# Side-chain replacements in a nanobody against a TerB family protein

The target is a TerB family tellurite resistance protein from Cytophagales, or possibly one domain of it. Its site is a largely helical surface of hydrophobic side chains interspersed with polar ones.

Target sequence: MKNNPNFNTGLLFITYLLMSSDQEISENELDYLDSVRLDAGINEEEFRAFYNSAFGKSERELYQIGMDAINQCSDTEKVQIFVKLYGMALADEVLRVKEVRFILYATRMADVSMERVIEMANEVGIAVS

Starting nanobody: QVQLQESGGGLVQPGGSLRLSCAASGRLSSRYLVSWFRQAPGKEREFVAVAFGRGTITFYADSVQGRFTVSRDDAKNTVYLQMNSLKPEDTAVYYCAILELPSSGKLNGYWGQGTQVTVSS

The two are predicted to dock like this:
């Protein structure tokens, strides 16, 4: 389950953006982000480099980095990223309702088919197990 | 597992209204995302609407914006698509779909079987 750098960057930066409220991330949110990277097969060294890069960036910067990376992914990779983002948003203890609005907007901006997101949630375990 | 059943389709004149229902059997979490799609003859299935929460967050395709409304009744475990000012171009099989994360932590997607809507004079 090794992913290309654009997949990792897109997933991590958008997830971080959605979780941080004052350009900081709490310990609970950091633990959840760690679980996201583990599920995606991102090793600890790559994760640490990501966090050092993301810390302190503005919401605009995080969005641009994440979405630029997503837009360089294949259609299948884009769908995989958004399946993971919707899974996080639907978990009550992590993300809030307003983050779902952002993810729906980002789905449109990345030209990701919602139909494929729903179908992939049924088919593969990576994003849903 | 949850199964979805659409109903409420039928034949209606242009300018008329229909309300489609999507009833879920089984247990849904309190947090799910509902989508509606449609497929006209000879065309690819297309997005119609998506809603989250108790209708707090919605997006509609441009072609239906202002005419269609998604709602839900949690007590009945049912989702609705209210379709007003119907046009011949709205003729299609309509599908509901639900994306949820149950307590097990597995993201699940569910599809209905579709209901035919025909708008014709």
């Amino acid at each position: 389950m090794k992913n290309n750098p654009n997949f990792n960057t897109g997933l991590l930066f958008i997830t971080y953006l959605l979780m941080s409220s004052d350009q900081e991330i709490s310990e609970n949110e950091l633990d959840y982000l760690d679980s996201v990277r583990l599920d995606a097969g991102i090793n600890e060294e790559e994760f640490r480099a990501f966090y050092n890069s993301a810390f302190g960036k503005s919401e605009r910067e995080l969005y641009q980095i994440g979405m630029d990376a997503i837009n360089q992914c294949s259609d299948t990779e884009k769908v995989q990223i958004f399946v993971k983002l919707y899974g996080m948003a639907l978990a009550d203890e992590v993300l809030r309702v307003k983050e779902v609005r952002f993810i729906l907007y980002a789905t449109r901006m990345a030209d990701v088919s919602m139909e494929r997101v729903i179908e992939m949630a049924n088919e593969v375990g990576i994003a849903v197990s | 597992q949850v199964q979805l059943q659409e109903s409420g389709g039928g034949l209606v004149q242009p300018g008329g209204s229909l309300r489609l229902s999507c009833a879920a059997s089984g247990r849904l979490s309190s947090r799910y995302l509902v989508s509606w799609f449609r497929q006209a003859p000879g065309k690819e299935r297309e997005f119609v609407a998506v809603a989250f929460g108790r209708g707090t967050i919605t997006f509609y395709a441009d072609s239906v914006q202002g005419r269609f409304t998604v709602s839900r009744d949690d007590a009945k475990n049912t989702v609705y698509l209210q379709m007003n000012s119907l046009k011949p171009e709205d003729t299609a099989v309509y599908y509901c779909a639900i994306l949820e994360l149950p307590s097990s932590g597995k993201l699940n997607g569910y599809w209905g079987q579709g209901t035919q809507v025909t708008v014709s004079s």

Numbering is sequential along each chain, and residues belong to the binder unless assigned to the target. Initially, CDR2 covers target Val97, Val100 and Leu104, CDR3 lies across target Leu90 and Ile118, and framework Arg45 forms a salt bridge with target Glu115.

All structures and binding effects here are computed predictions, not experimental findings. Each variant derives from the baseline, the best design so far.

## 1. V34I/G109S

For V34I/G109S, the predicted verdict is a greatly impaired binder. Val34 has no steady target contact, while Gly109 hydrogen-bonds through its backbone to target Asn122. The variant cannot be placed reliably, so contacts do not explain the loss.

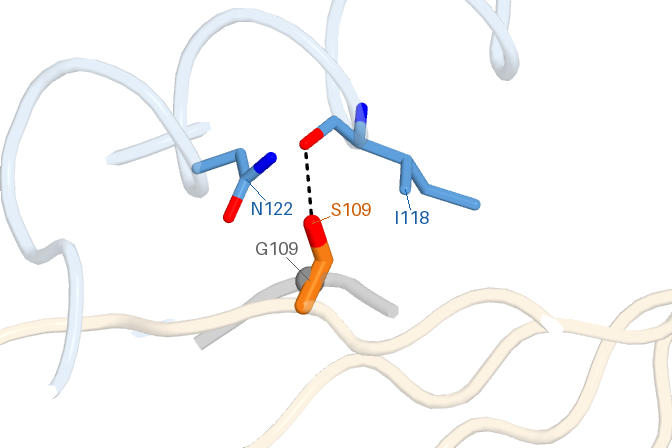
G109S near target Ile118 and Asn122, with the old side chain gray, the new one orange and target residues blue. These views use one predicted model apiece and draw its polar contacts as dashes; the text counts only contacts that most of the models share.

## 2. R31N/L101A/G109S

Assuming the binder acquires R31N/L101A/G109S, the complex is expected to be more stable. Arg31 only grazes the target, whereas Asn31 hydrogen-bonds to the backbone of target Leu90. Ala101 keeps target Leu90 but gives up target Ala91. Ser109 rests against target Ile118 and bonds to its backbone. Short polar groups plausibly suit these backbone sites, although no replacement is isolated. All three carry forward.

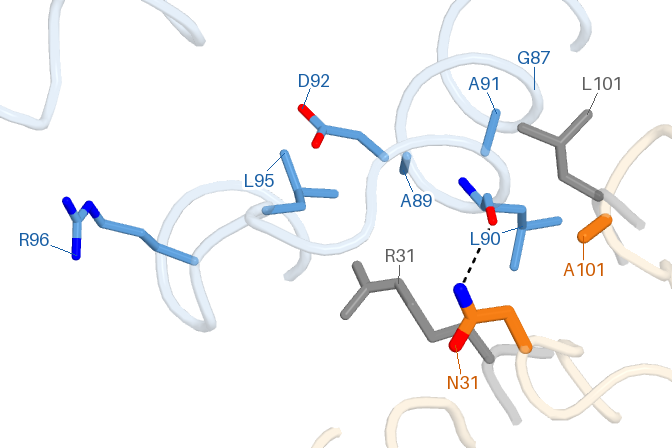
R31N/L101A near target Leu90, Ala91 and Asp92.

## 3. G105F/L107F

With G105F/L107F applied, predicted binding is reduced. The backbone hydrogen bond from Gly105 to target Ile126 disappears, and Phe105 instead meets target Ser35, Val36 and Asp39. Phe107 gains a backbone bond to target Gly125 but leaves target Leu90. The added aromatic contacts apparently do not repay these losses.

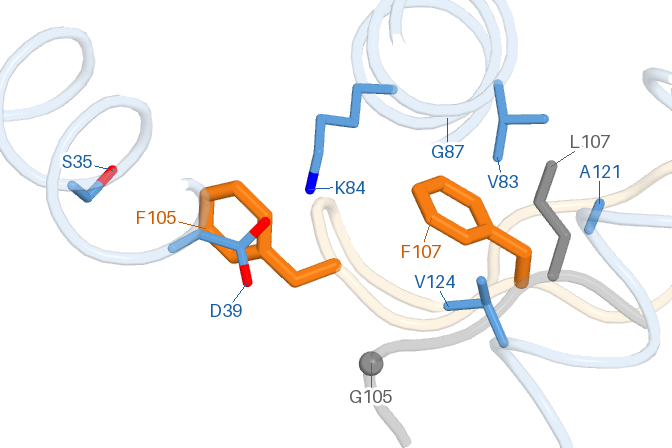
G105F/L107F near target Ser35, Asp39, Val83 and Val124.

## 4. F59Q/K106W

Given F59Q/K106W, the nanobody is predicted to bind about as well as before. Gln59 keeps target Leu104 but loses target Tyr105 and Arg108. Trp106 lies against target Gly125 and Ile126, in a loop that Lys106 only skims. Loss and gain may cancel, or both may be minor; the baseline stands.

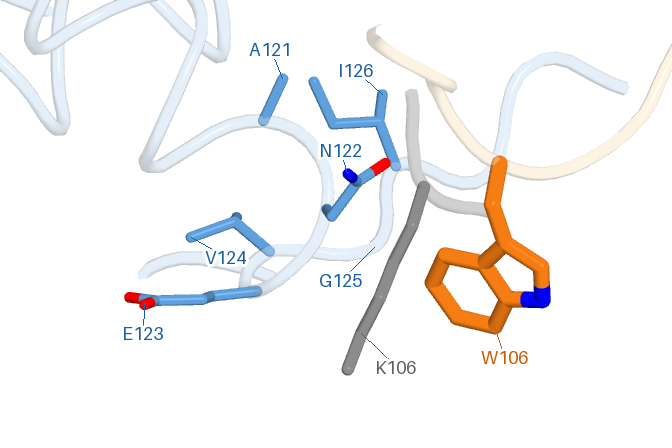
K106W near target Gly125 and Ile126.

## 5. L99M/P102I/S109L

With L99M/P102I/S109L in place, modelled binding is far weaker than for the baseline, and no reliable arrangement emerges. In the baseline, Leu99 contacts target Leu90 and Pro102 is peripheral. Leu109 lacks serine's hydroxyl and may crowd target Ile118, though the cause remains unresolved.

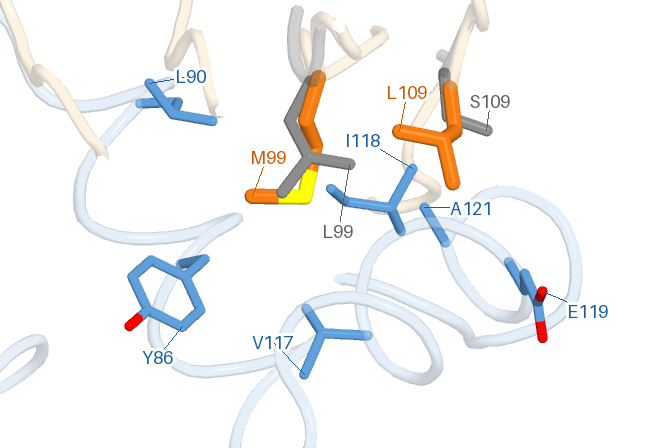
L99M/S109L laid onto the earlier design's pose, near target Leu90 and Ile118.

## 6. F59L/A97I

The computed verdict on F59L/A97I is a severely impaired binder. Its placement is uncertain. Ala97 already touches target Ile118, so a branched side chain may not fit. Removing the Phe59 ring seems the less likely cause, since variant 4 tolerates that.

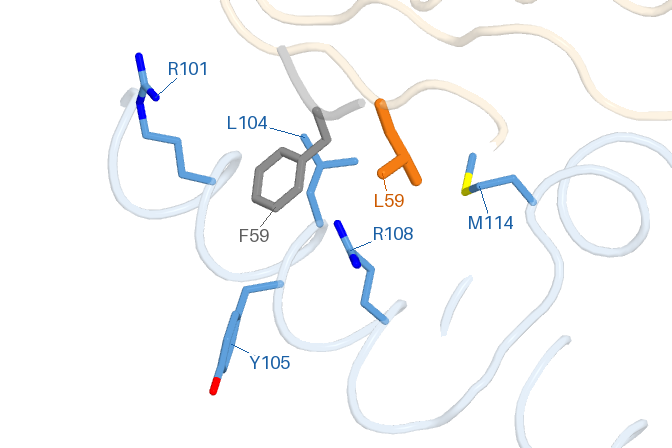
F59L near target Leu104, Tyr105 and Arg108.

## 7. N31K/F52I/I57K

Once the binder acquires N31K/F52I/I57K, the complex is expected to be far less stable. No dependable structure results. The replacements remove the amide facing target Leu90, shrink the side chain covering target Leu90 and Val100, and put charge beside hydrophobic target Val97. Any of these could contribute.

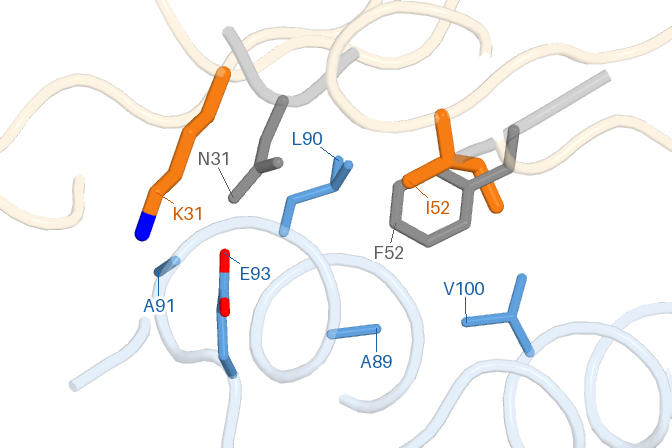
N31K/F52I near target Leu90, Glu93 and Val100.

## 8. L33I/L99T

Applying L33I/L99T sharply reduces predicted binding. Ile33 moves from target Tyr86 to target Leu90, while Thr99 leaves that leucine to hydrogen-bond with target Asn122. The binder shifts, and Phe37 and Arg45 lose their packing against target Glu115. The polar bond seems a poor exchange for the original fit.

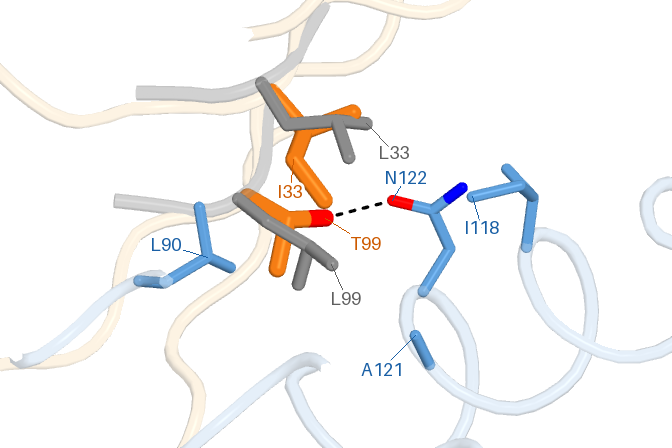
L33I/L99T near target Leu90 and Asn122, with the old binder laid onto the new pose.

## 9. F59M/P102L

If given F59M/P102L, the nanobody is expected to bind much as the baseline does. Met59 retains target Leu104 and Arg108, and Leu102 finds no steady contact where proline has only marginal ones. Both positions appear tolerant, but neither replacement is kept.

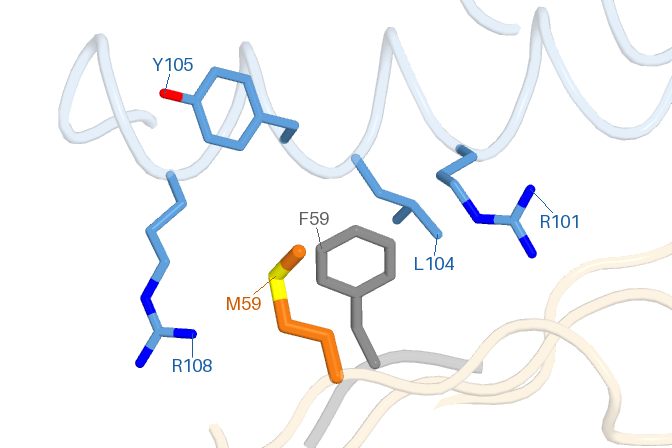
F59M near target Leu104, Tyr105 and Arg108.

## 10. N31R/A101L/K106S

With N31R/A101L/K106S in place, computed binding falls far below the baseline. Losing Asn31's bond and enlarging Ala101, both at target Leu90, may contribute, but no trustworthy structure is available. The starting design accommodates Arg31 and Leu101, so their effect probably depends on context.

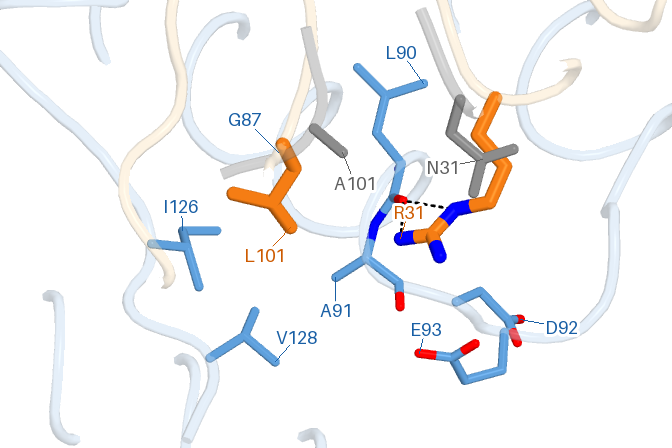
N31R/A101L near target Leu90, Ala91 and Ile126.

## 11. F52W/A101L

For F52W/A101L, the predicted verdict is a much poorer binder. Both replacements enlarge side chains that already reach target Leu90. Crowding is plausible, although the variant's geometry is too uncertain to confirm it.

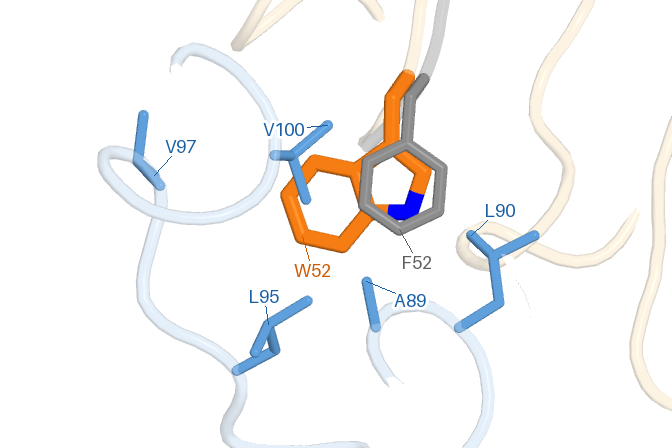
F52W near target Leu90 and Val100.

## 12. S30R/N31R/A101L

Assuming the binder acquires S30R/N31R/A101L, the modelled complex is far less stable. Ser30 has no steady contact to lose, and the variant has no reliable placement. Variants 1, 10, 11 and 12 all pair Leu101 with Ser109, suggesting an incompatibility within CDR3, though each carries other changes.

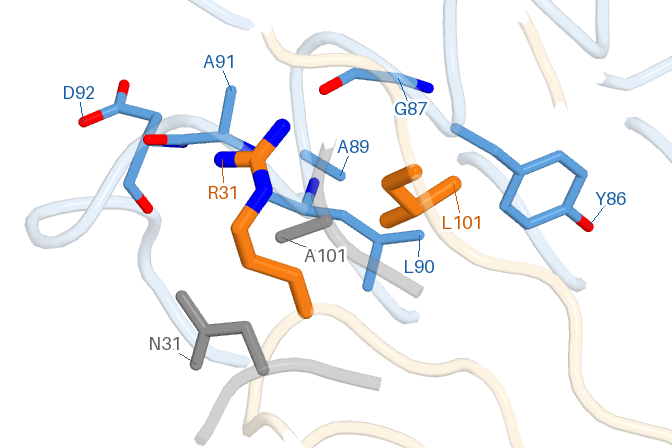
N31R/A101L laid onto the earlier design's pose, near target Leu90 and Ala91.

## 13. N31R/T56G/K106S

With N31R/T56G/K106S applied, predicted binding is greatly reduced. Arg31 merely brushes target Leu90 and Asp92, without asparagine's hydrogen bond, and positions 56 and 106 lose their faint contacts. The binder shifts, and Arg45 no longer rests against target Glu115. Ala101 remains, so this loss arises without Leu101.

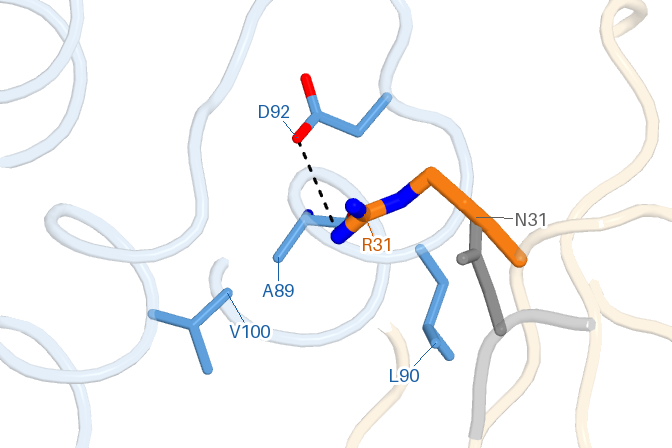
N31R near target Leu90 and Asp92.

## 14. I57V/F59A

Given I57V/F59A, the nanobody is predicted to bind better. Ala59 has no steady contact, but Val57 keeps target Val100 and trades target Val97 for target Arg101 and Leu104. Phe52 gains target Tyr86, and Asn31 adds a bond to the backbone of target Ala89. Trimming CDR2 may let its neighbours settle closer. Both replacements join the baseline.

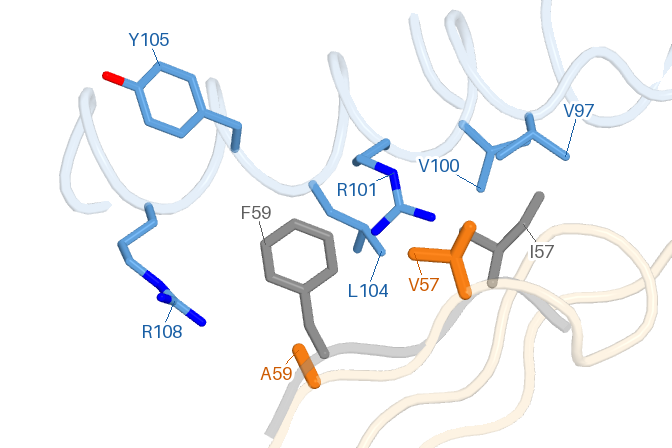
I57V/F59A near target Val100, Arg101 and Leu104.

## 15. F52R/A97V/L107F

With F52R/A97V/L107F in place, modelled binding is far weaker than for the baseline. No credible structure identifies the cause. Arg52 brings charge to the hydrophobic patch around target Tyr86, Leu90 and Val100, while Val97 and Phe107 add bulk at existing contacts.

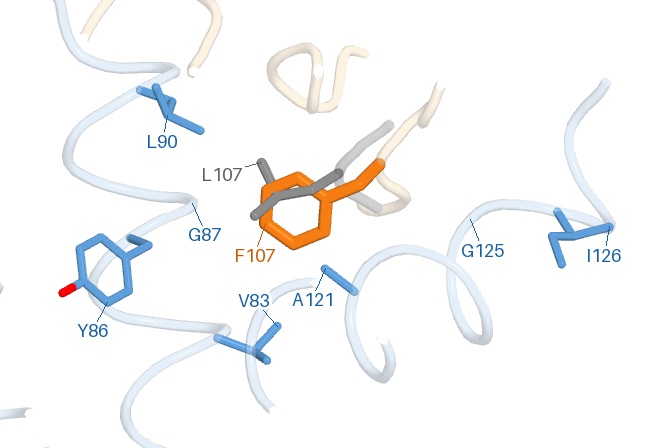
L107F near target Gly87, Leu90 and Ala121.

## 16. S30F/K106R/L107A

The computed verdict on S30F/K106R/L107A is an impaired binder. Leu107 fills the space among target Gly87, Leu90, Ala121 and Ile126, which alanine scarcely reaches. Arg106 bonds to the backbone of target Glu123, and Phe30 finds no steady partner. Lost hydrophobic packing probably outweighs the new bond.

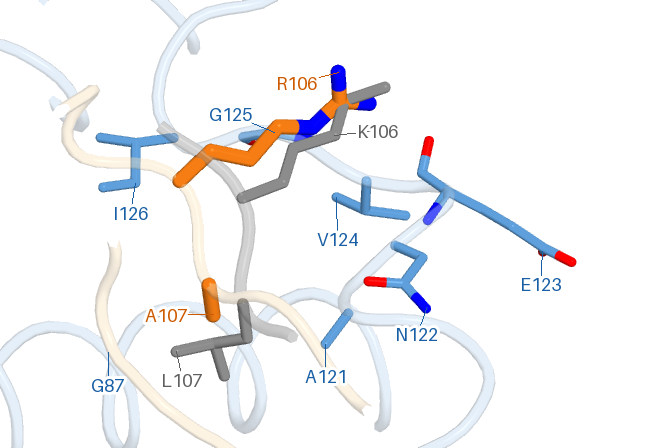
K106R/L107A near target Ala121, Glu123 and Ile126.

## 17. N31R/V57I

If the binder acquires N31R/V57I, the complex is expected to be less stable. Arg31 bonds to the backbone of target Leu90 but not target Ala89. Ile57 regains target Val97 while losing target Val100 and Leu104, and Phe52 loses target Tyr86 and Leu104. The larger pair may undo the closer fit.

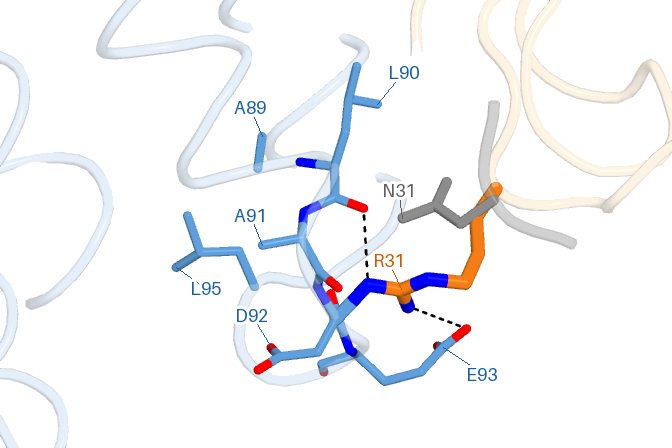
N31R near target Ala89, Leu90 and Asp92.

## Final design and target preferences

The best design is variant 14, carrying R31N/I57V/F59A/L101A/G109S. It is predicted to bind far better than the start, with a confidently modelled interface.

Final sequence: QVQLQESGGGLVQPGGSLRLSCAASGRLSSNYLVSWFRQAPGKEREFVAVAFGRGTVTAYADSVQGRFTVSRDDAKNTVYLQMNSLKPEDTAVYYCAILEAPSSGKLNSYWGQGTQVTVSS

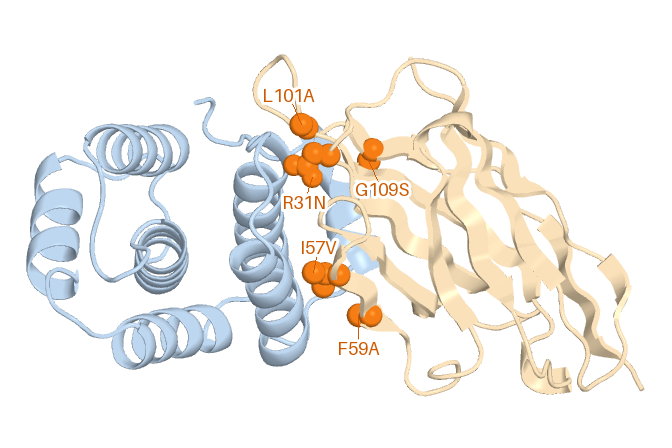
The final complex, with the target pale blue, the binder pale orange and side chains that differ from the start as orange spheres.

The predictions favor a hydrophobic centre, with Phe52, Leu99 and Leu107 around target Leu90 and Leu33 against target Tyr86. Framework Phe37, Arg45 and Trp111, never varied, cover the region of target Glu115 and Ile118. Short polar Asn31 and Ser109, together with Gly105, supply hydrogen bonds to the target backbone.

Small side chains are favored at 57, 59, 97 and 101, while 59, 102 and 106 tolerate some variety. The predictions disfavor long basic residues at 31, charge on the hydrophobic face of CDR2, added bulk at 97, 101, 105 or 109, and either enlarging or shrinking Leu107. Because every variant combines replacements, these single-position preferences remain inferences.